# Antibody Fv variants against a phage protein from Eubacteriales

The target is a phage protein from Eubacteriales, or possibly one domain of it.

Target sequence: MDKYDKELLKKIDSGEELTRSELCDIIFEFEIERKDGGNRRWSRSVTTISKIGDRYFSTTWEEGLTEYQENEYYYQPVEVEKKTYEKTITVNEWVPVNQESEDK

Starting Fv, numbered sequentially along each chain: VH: QVQLQESGPGLVKPSETLSLTCTVSGYLNISGLAVNWIRQPFGKGLEWMGYIYPGGSTEFNPSLKNRVTISRDTSKNQFSLKLSSVTAADTAVYYCARRASLRIIDYWGQGTTVTVSS VL: DIQMTQSPSSLSASVGDRVTITCRASQDIGDFLNWYQQKPGKAPKLLIYYADNLMSGVPSRFSGSGSGTDYTFTISSLQPEDIATYFCQQGYNYPVTFGGGTKLEIK

Folding the sequences together gives this model.
């Protein structure tokens, strides 16, 4: 982990707000996952998961949808962790009569 | 052993769009690579034009607002620069340059000269 | 935008001389100051990053120092191959900005 990465984490840990440049870096340089919200006329809300070292951060930001609308970075990152659990769902489907079920 | 090579037309007419390509060699694929575009007008200093992040998102110099586009084509191992509505002030040597770390720029292409003239 | 003021704009020195170039930022840049060498007709080459860290393969006669807004680049004993223009560059904020350059010639 290089010097910049360490200083960025130190700043987050101290509660000091990241600059626009630092927010762009955590959102785009360290991105491992993003989820887009619904489109509005000019923008959409995006949540990005970033990995810095062994740590993960969630940052919500606004993506401009037109050439005139700039991205907006209103929120600071929040440290998160990945939790995995299983969820059972019931699936119903109609199948032709006399068709054997396929093995998975 | 990554190498960068800029290419494009050397002469562009005023009001047209300047279009340049940066071809990357010595790498299997450019996903995860990031480049800066920097230009140097004759007799002047260096001007950073913009940056494309490893995931494809871009950051541009506000001084070039709405005129500059940076993109990539991973199937061709190429980055592209477009600068619209050019004037004589856009005559310069244009570089693509790979980052060593964020905003530390250590691998520069040879540069390509673009002249904007009638 | 962070303005980088570099001085002198040109400099002549003899082989073996100590050469000093300065760069001043319009605000504190947290030591995020890089130095480049550009030989005539060539692209810039990174020599020093984060004010005082030499790139691998850069001769030890090159050094950097400074903090806050004021930074210094030094060649301890000038060599003939050091003829170049030298630039500073801040990496603290977008847009990335460069100093105006120092053209170094040898007598």
């Amino acid at each position: 982990m290089d010097k910049y990465d360490k200083e960025l984490l130190k700043k987050i840990d101290s509660g000091e707000e990241l600059t626009r440049s630092e927010l762009c870096d955590i959102i785009f340089e360290f991105e491992i996952e993003r989820k887009d919200g619904g489109n509005r006329r000019w923008s959409r809300s995006v949540t990005t998961i970033s990995k810095i070292g062994d740590r993960y951060f969630s940052t919500t930001w606004e993506e401009g949808l037109t050439e005139y609308q700039e991205n907006e970075y209103y929120y600071q990152p929040v440290e998160v962790e990945k939790k995995t659990y299983e969820k059972t769902i019931t699936v119903n489907e109609w199948v032709p009569v006399n068709q054997e079920s396929e093995d998975k | 052993q990554v190498q960068l090579q800029e290419s494009g037309p050397g002469l562009v007419k005023p009001s047209e769009t300047l279009s340049l390509t940066c071809t990357v060699s010595g790498y299997l694929n450019i996903s995860g690579l990031a480049v800066n575009w920097i230009r140097q007008p004759f007799g002047k200093g260096l001007e950073w034009m913009g940056y494309i992040y490893p995931g494809g998102s871009t950051e541009f110099n506000p001084s070039l607002k709405n005129r500059v586009t940076i993109s990539r084509d991973t199937s061709k191992n190429q980055f592209s620069l477009k600068l619209s509505s050019v004037t004589a002030a856009d005559t310069a040597v244009y570089y693509c340059a790979r980052r060593a770390s964020l905003r530390i720029i250590d691998y520069w292409g040879q540069g390509t000269t673009v002249t904007v003239s009638s | 935008d962070i303005q980088m003021t570099q001085s002198p704009s040109s400099l002549s020195a003899s082989v073996g001389d100590r050469v000093t170039i300065t760069c001043r930022a319009s605000q504190d840049i947290g030591d995020f100051l890089n130095w480049y060498q550009q030989k005539p007709g060539k692209a810039p080459k990174l020599l020093i990053y984060y004010a005082d860290n030499l790139m691998s393969g850069v001769p030890s006669r090159f050094s950097g120092s400074g903090s806050g807004t004021d930074y210094t680049f030094t060649i301890s004993s000038l060599q003939p191959e050091d003829i170049a223009t030298y630039f500073c560059q801040q990496g603290y904020n977008y847009p990335v900005t460069f100093g105006g350059g120092t053209k170094l010639e040898i007598k």

Every structure and effect on binding here is a prediction model's plausible estimate, and none has been measured.

## The heavy chain's CDR-H2 and CDR-H3

Variant 1 mutates heavy S to G at position 57 and heavy L to R at position 102. S57 rests against target F28, and L102 against target Y4, D25 and E29.

It ranks about level with the starting design, which stays in place. Heavy R102 forms salt bridges with target D5 and D25, but heavy G57 only grazes F28, and heavy Y53 and P54 lose their packing against target E29. The gains and losses may cancel.

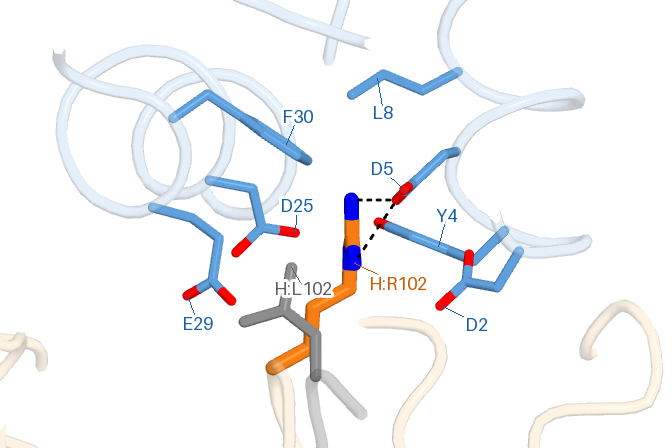
Heavy L to R at position 102 near target Y4, D5 and D25, with the old side chain gray, the new one orange and target residues blue. These views use one predicted model apiece and draw its polar contacts as dashes; some don't hold up in repeat predictions, and the text doesn't count them.

Variant 2 changes heavy Y to W at position 53. The tyrosine lies against target C24, F28 and E29 and hydrogen-bonds to D25.

The modelled interaction gets stronger, making this the best design so far. W53 covers the same three residues without the hydrogen bond. Elsewhere, heavy L102 reaches target F30, heavy R103 meets target Y4, and light Y50 hydrogen-bonds to target D2. A broader ring probably suits this partly nonpolar patch.

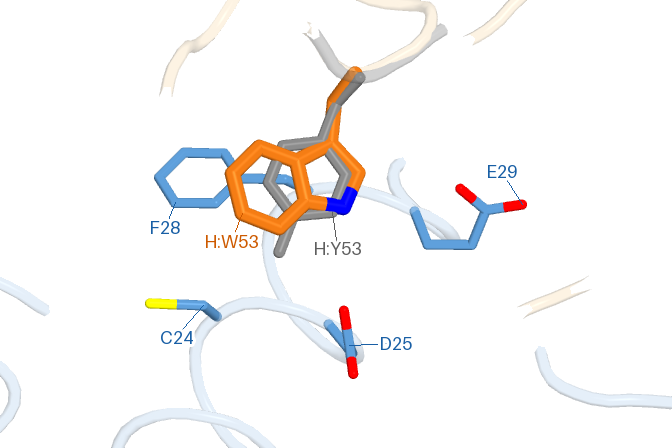
Heavy Y to W at position 53, with target C24, D25, F28 and E29.

Variant 3 pairs heavy W to V at position 53 with heavy P to R at position 54. W53 covers target C24, F28 and E29, while P54 just brushes E29.

It ranks far lower, and the model cannot place the antibody reliably. Valine is probably too small to replace the ring, although losing proline could also reshape the loop.

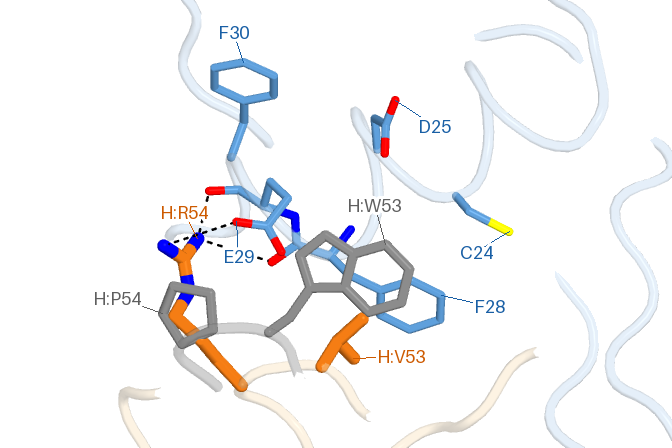
Heavy W to V at position 53 and P to R at position 54, near target C24, F28 and E29.

## Around the target's N-terminal end

Variant 4 combines heavy S to A at position 57 with light Y to R at position 50. S57 touches target F28, while Y50 lies against target D2 and K3 and hydrogen-bonds to D2.

The pair is predicted to weaken binding. No dependable pose emerges, so repulsion between light R50 and target K3 is only a guess.

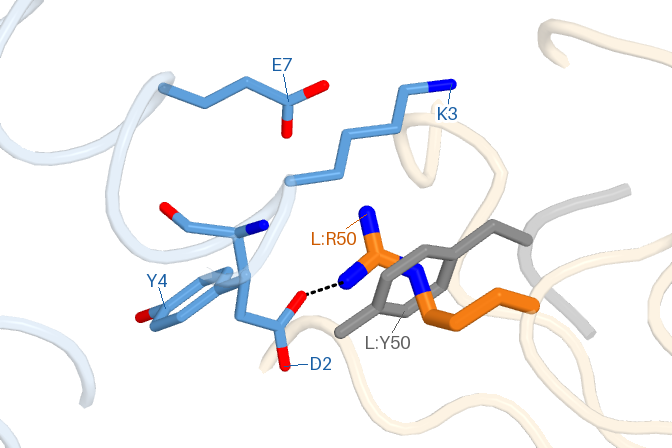
Light Y to R at position 50, with target D2, K3, Y4 and E7.

In variant 5, the mutation is heavy S to D at position 101, where the CDR-H3 serine sits against target D2.

The modelled interaction gets weaker. Heavy D101 hardly reaches D2, and light Y50 loses its contacts with that residue too. Two neighboring carboxylates probably push each other apart.

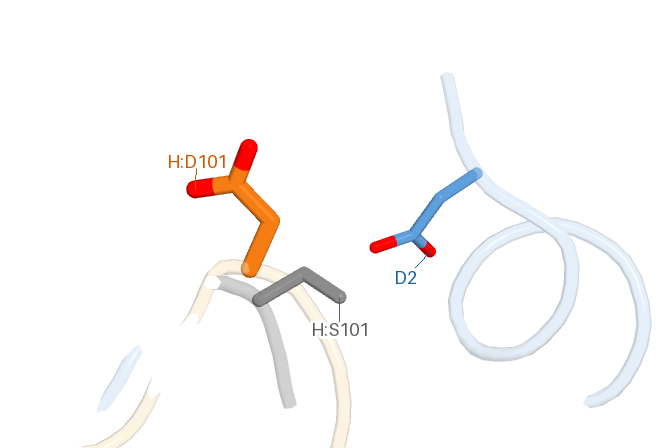
Heavy S to D at position 101, beside target D2.

Variant 6 carries heavy R to G at position 103 and light D to Y at position 31. R103 forms a salt bridge with target D25 and hydrogen-bonds to target Y4 and the S21 backbone. D31 pairs with target K3.

Predicted binding is much weaker, with no trustworthy pose. Each mutation removes one partner of a salt bridge, so either or both could be responsible.

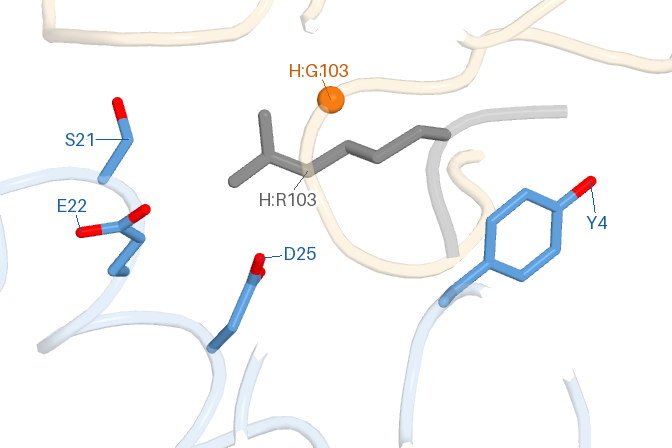
Heavy R to G at position 103, with target Y4, S21, E22 and D25.

## Along CDR-H2

Variant 7 makes two heavy mutations, Y to V at position 51 and E to D at position 59. Y51 has only marginal contact with target E29, and E59 forms a salt bridge with target R20.

This variant ranks far lower, and its placement is uncertain. Aspartate keeps the charge but may fall short of R20, and the tyrosine may be supporting nearby loops.

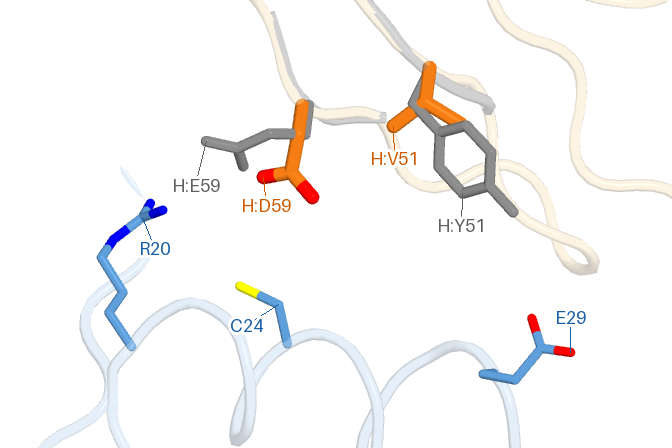
Heavy Y to V at position 51 and E to D at position 59, laid onto the earlier design's pose, with target R20, C24 and E29.

Variant 8 introduces heavy G to R at position 55 and heavy S to E at position 57. G55 has no consistent target contact, and S57 leans on target F28.

Together they are predicted to strengthen binding, and both join W53 in the best design so far. Heavy R55 lies along target E31 and hydrogen-bonds to its backbone. Heavy E57 keeps the F28 contact and hydrogen-bonds to target N71, though it approaches the like charge of target E63. The added reach seems to outweigh that repulsion, but neither mutation is tested alone.

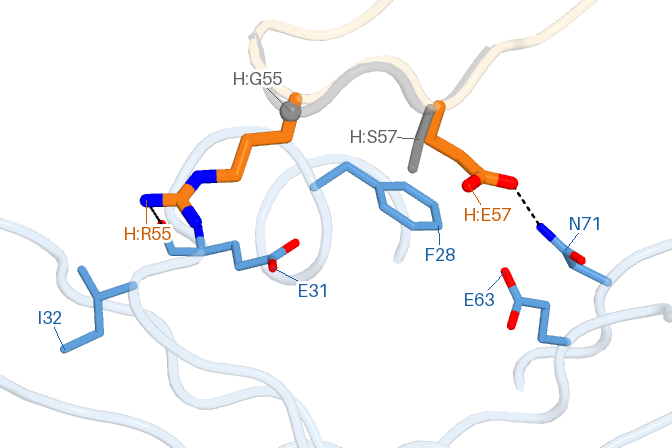
Heavy G to R at position 55 and S to E at position 57, with target F28, E31, E63 and N71.

## The light-chain loops and neighboring CDR-H3

Variant 9 changes light N to F at position 93. This CDR-L3 asparagine touches target S21 and hydrogen-bonds to it.

The variant ranks lower. Light F93 meets target T19 instead, and heavy R55 stops packing against target E31. Light Y92 gains contacts with target Y4 and E22, but apparently these do not offset the losses.

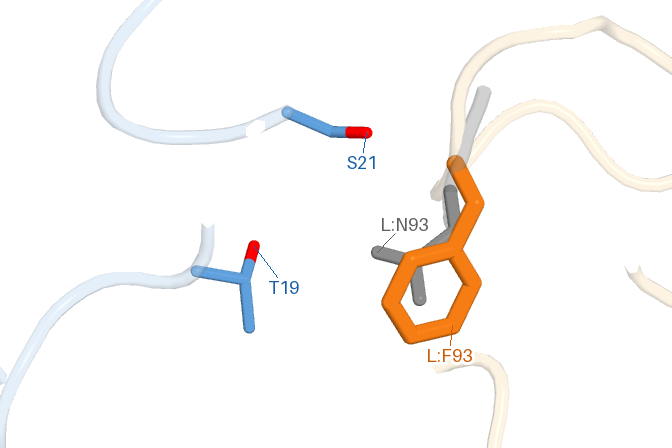
Light N to F at position 93, with target T19 and S21.

Variant 10 mutates heavy R to K at position 99 and heavy R to G at position 103. R99 pairs with target E29, while R103 pairs with target D25 and contacts Y4.

The modelled interaction gets much weaker and has no reliable geometry. Both variants containing G103 fare badly, which suggests that the arginine matters, although each carries a second mutation.

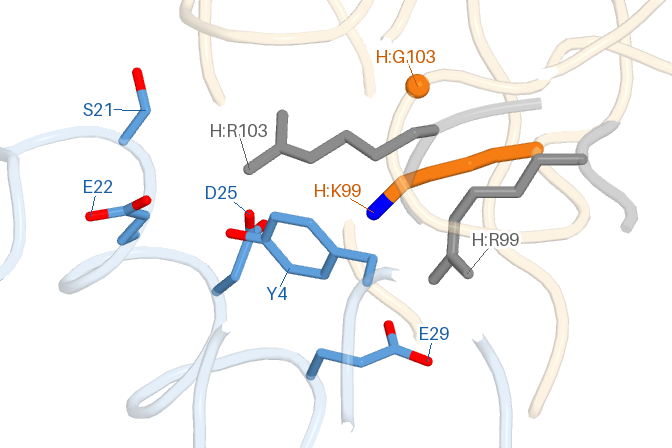
Heavy R to K at position 99 and R to G at position 103, laid onto the earlier design's pose, with target Y4, D25 and E29.

Variant 11 has two light mutations, F to W at position 32 and Y to L at position 94. F32 contacts target Y4 and E7. Y94 lies against target S21 and D25 and hydrogen-bonds to both, using its backbone for S21.

It ranks far below the best design so far. W32 retains only Y4, and L94 scarcely meets S21. New contacts appear elsewhere, including a salt bridge from heavy R99 to target D25. Losing the tyrosine's hydrogen bonds is a plausible cost, though the bulkier W32 may contribute.

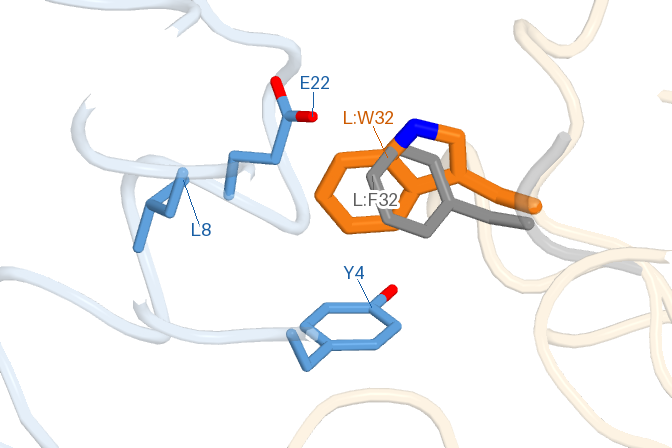
Light F to W at position 32, with the old binder laid onto the new pose, near target Y4, L8 and E22.

Variant 12 tries light Y to I at position 50 and light Y to V at position 94. Y50 contacts target D2 and K3, and Y94 contacts target S21 and D25.

Binding is predicted to weaken. I50 keeps only K3 and V94 only S21, with no hydrogen bonds. Heavy W53 gains contacts, but heavy R55 and light N93 each lose a hydrogen bond. Small aliphatic side chains seem poor substitutes for tyrosine on this polar surface.

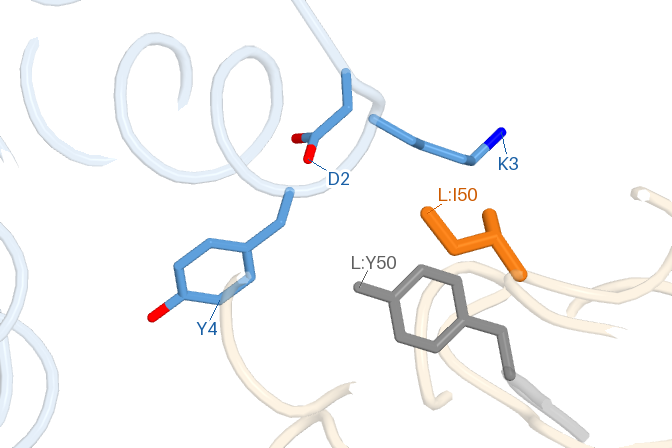
Light Y to I at position 50, with target D2, K3 and Y4.

## Heavy-chain contacts around target F28 and E31

Variant 13 combines heavy E to Y at position 57 with heavy L to V at position 102. E57 contacts target F28 and N71 and sits near E63. L102 touches target Y4, D25, E29 and F30.

The modelled interaction gets much stronger, and both mutations are carried forward. Y57 spreads across target F28, E31 and W61 and hydrogen-bonds to E31 and R34, while V102 keeps only Y4 and E29. Aromatic packing and relief of charge repulsion offer a likely explanation, but the valine's share cannot be separated.

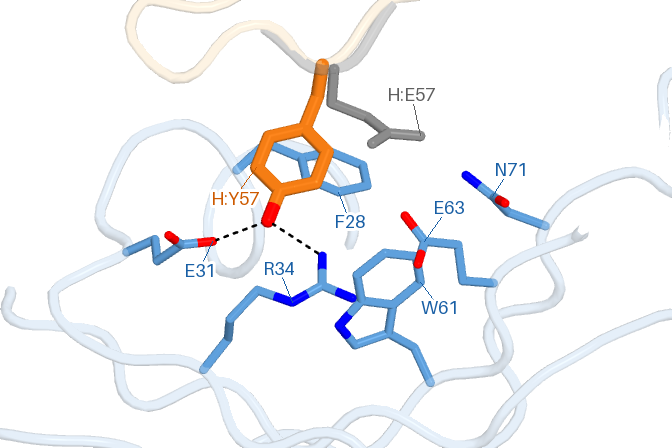
Heavy E to Y at position 57, with target F28, E31, R34, W61, E63 and N71.

Variant 14 carries heavy W to Y at position 53 and heavy R to D at position 55. W53 covers target C24, F28 and E29. R55 now forms a salt bridge with target E31 as well as bonding to its backbone.

It ranks far lower, and the model finds no convincing pose. The first mutation undoes an earlier gain, and the second probably turns attraction to E31 into repulsion.

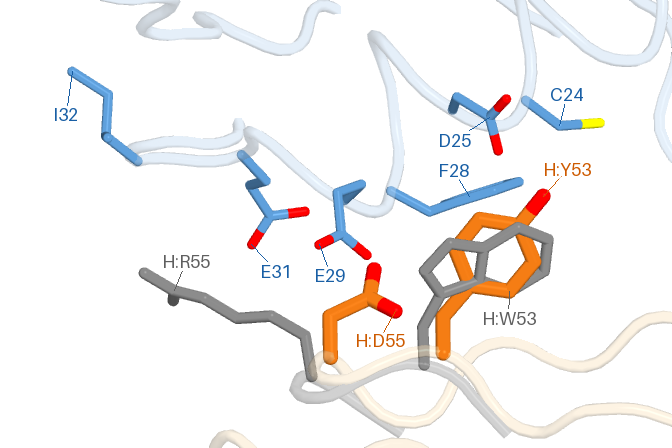
Heavy W to Y at position 53 and R to D at position 55, laid onto the earlier design's pose, with target C24, F28, E29 and E31.

## CDR-L3 and CDR-H2 along the target helix

Variant 15 applies light N to F at position 93 to the best design so far, in which N93 only skims target S21.

Predicted binding weakens again. F93 makes faint contact with target T19 and S21, while light F32 and Y50 gain contacts with target E7 and D2, respectively. These changes do not explain the decline.

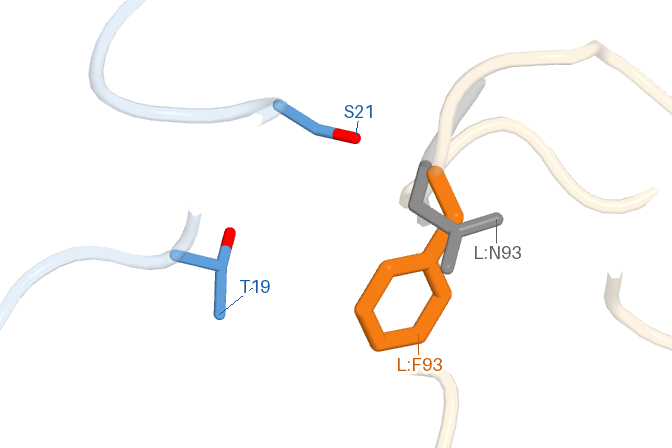
Light N to F at position 93, beside target T19 and S21.

Variant 16 joins heavy P to R at position 54 with light N to F at position 93. P54 grazes target E29, and N93 grazes target S21.

The modelled interaction gets much weaker, despite new salt bridges from heavy R54 to target E29 and from heavy R99 to target D25. Light F93 remains marginal, and heavy S101 loses its hydrogen bond to target D2. The drop exceeds that for F93 alone, suggesting that R54 adds a cost.

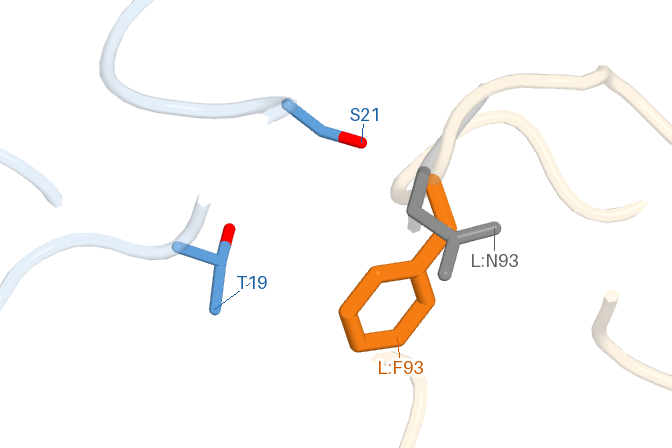
Light N to F at position 93, near target T19 and S21.

Variant 17 pairs heavy P to R at position 54 with heavy E to Y at position 59. P54 is at the edge of target E29, and E59 forms a salt bridge with target R20.

The ranking is essentially unchanged, so neither mutation is kept. R54 forms a salt bridge with E29 and hydrogen-bonds to its backbone, while Y59 finds no lasting partner. One polar anchor may be replacing another.

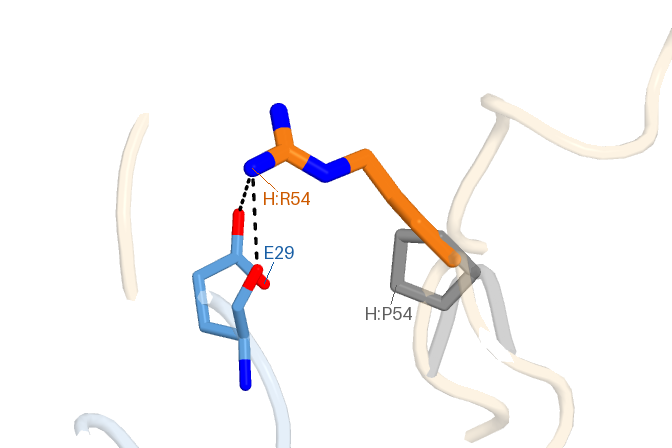
Heavy P to R at position 54, with target E29.

Variant 18 tests heavy P to R at position 54 alone, replacing the proline that brushes target E29.

It ranks lower. R54 again pairs with E29, and heavy R99 and R103 gain contacts, but heavy S101 loses its hydrogen bond to target D2. That loss occurs in variant 16 but not in variant 17, so a shift in CDR-H3 may be the cost.

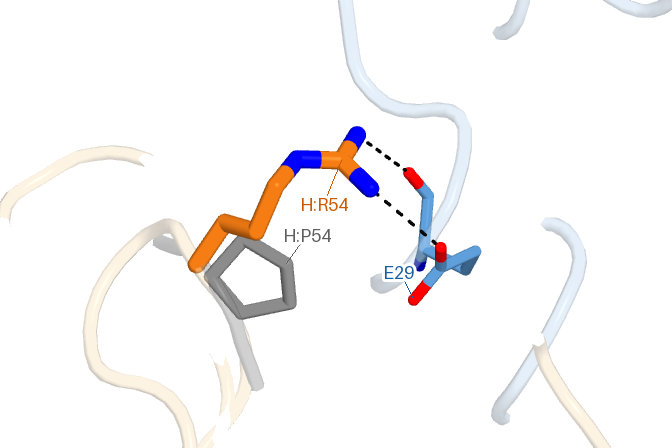
Heavy P to R at position 54, beside target E29.

## The whole interface

Variant 13 is the best overall. It ranks far higher than the start, and its predicted interface is moderately confident. All its mutations are in the heavy chain: Y to W at position 53, G to R at position 55, S to Y at position 57 and L to V at position 102.

Final sequence: VH: QVQLQESGPGLVKPSETLSLTCTVSGYLNISGLAVNWIRQPFGKGLEWMGYIWPRGYTEFNPSLKNRVTISRDTSKNQFSLKLSSVTAADTAVYYCARRASVRIIDYWGQGTTVTVSS VL: DIQMTQSPSSLSASVGDRVTITCRASQDIGDFLNWYQQKPGKAPKLLIYYADNLMSGVPSRFSGSGSGTDYTFTISSLQPEDIATYFCQQGYNYPVTFGGGTKLEIK

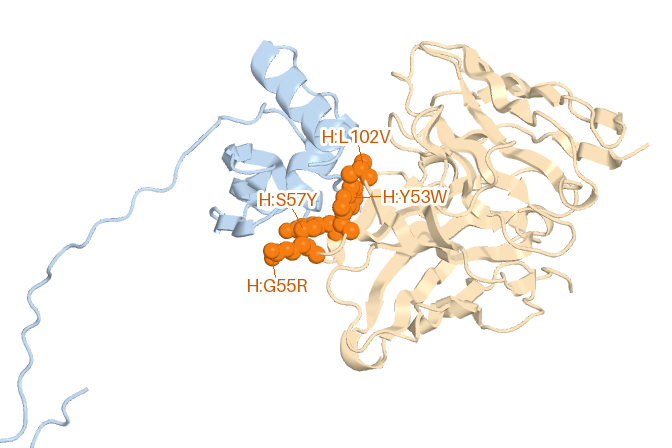
The final complex, with the target pale blue, the binder pale orange and the side chains that differ from the start as orange spheres.

The predictions favor large aromatics around target F28, with W at heavy position 53 and Y at heavy position 57. They also favor positive charges facing the target's acidic residues: heavy R55 at E31, heavy R99 at E29 and heavy R103 at D25. A compact hydrophobic residue suffices at heavy position 102, and small, neutral heavy S101 suits target D2. Among the gains, only W53 is isolated by a single mutation.

Around this core, the predictions favor keeping heavy E59 and light D31 opposite target R20 and K3, along with the aromatic light F32, Y50 and Y94. They disfavor acidic residues facing target D2 or E31, small replacements for the contacting aromatics or heavy R103, and F at light position 93. R at heavy position 54 never improves the ranking, even when it forms a salt bridge, so an added contact alone is no assurance of stronger predicted binding.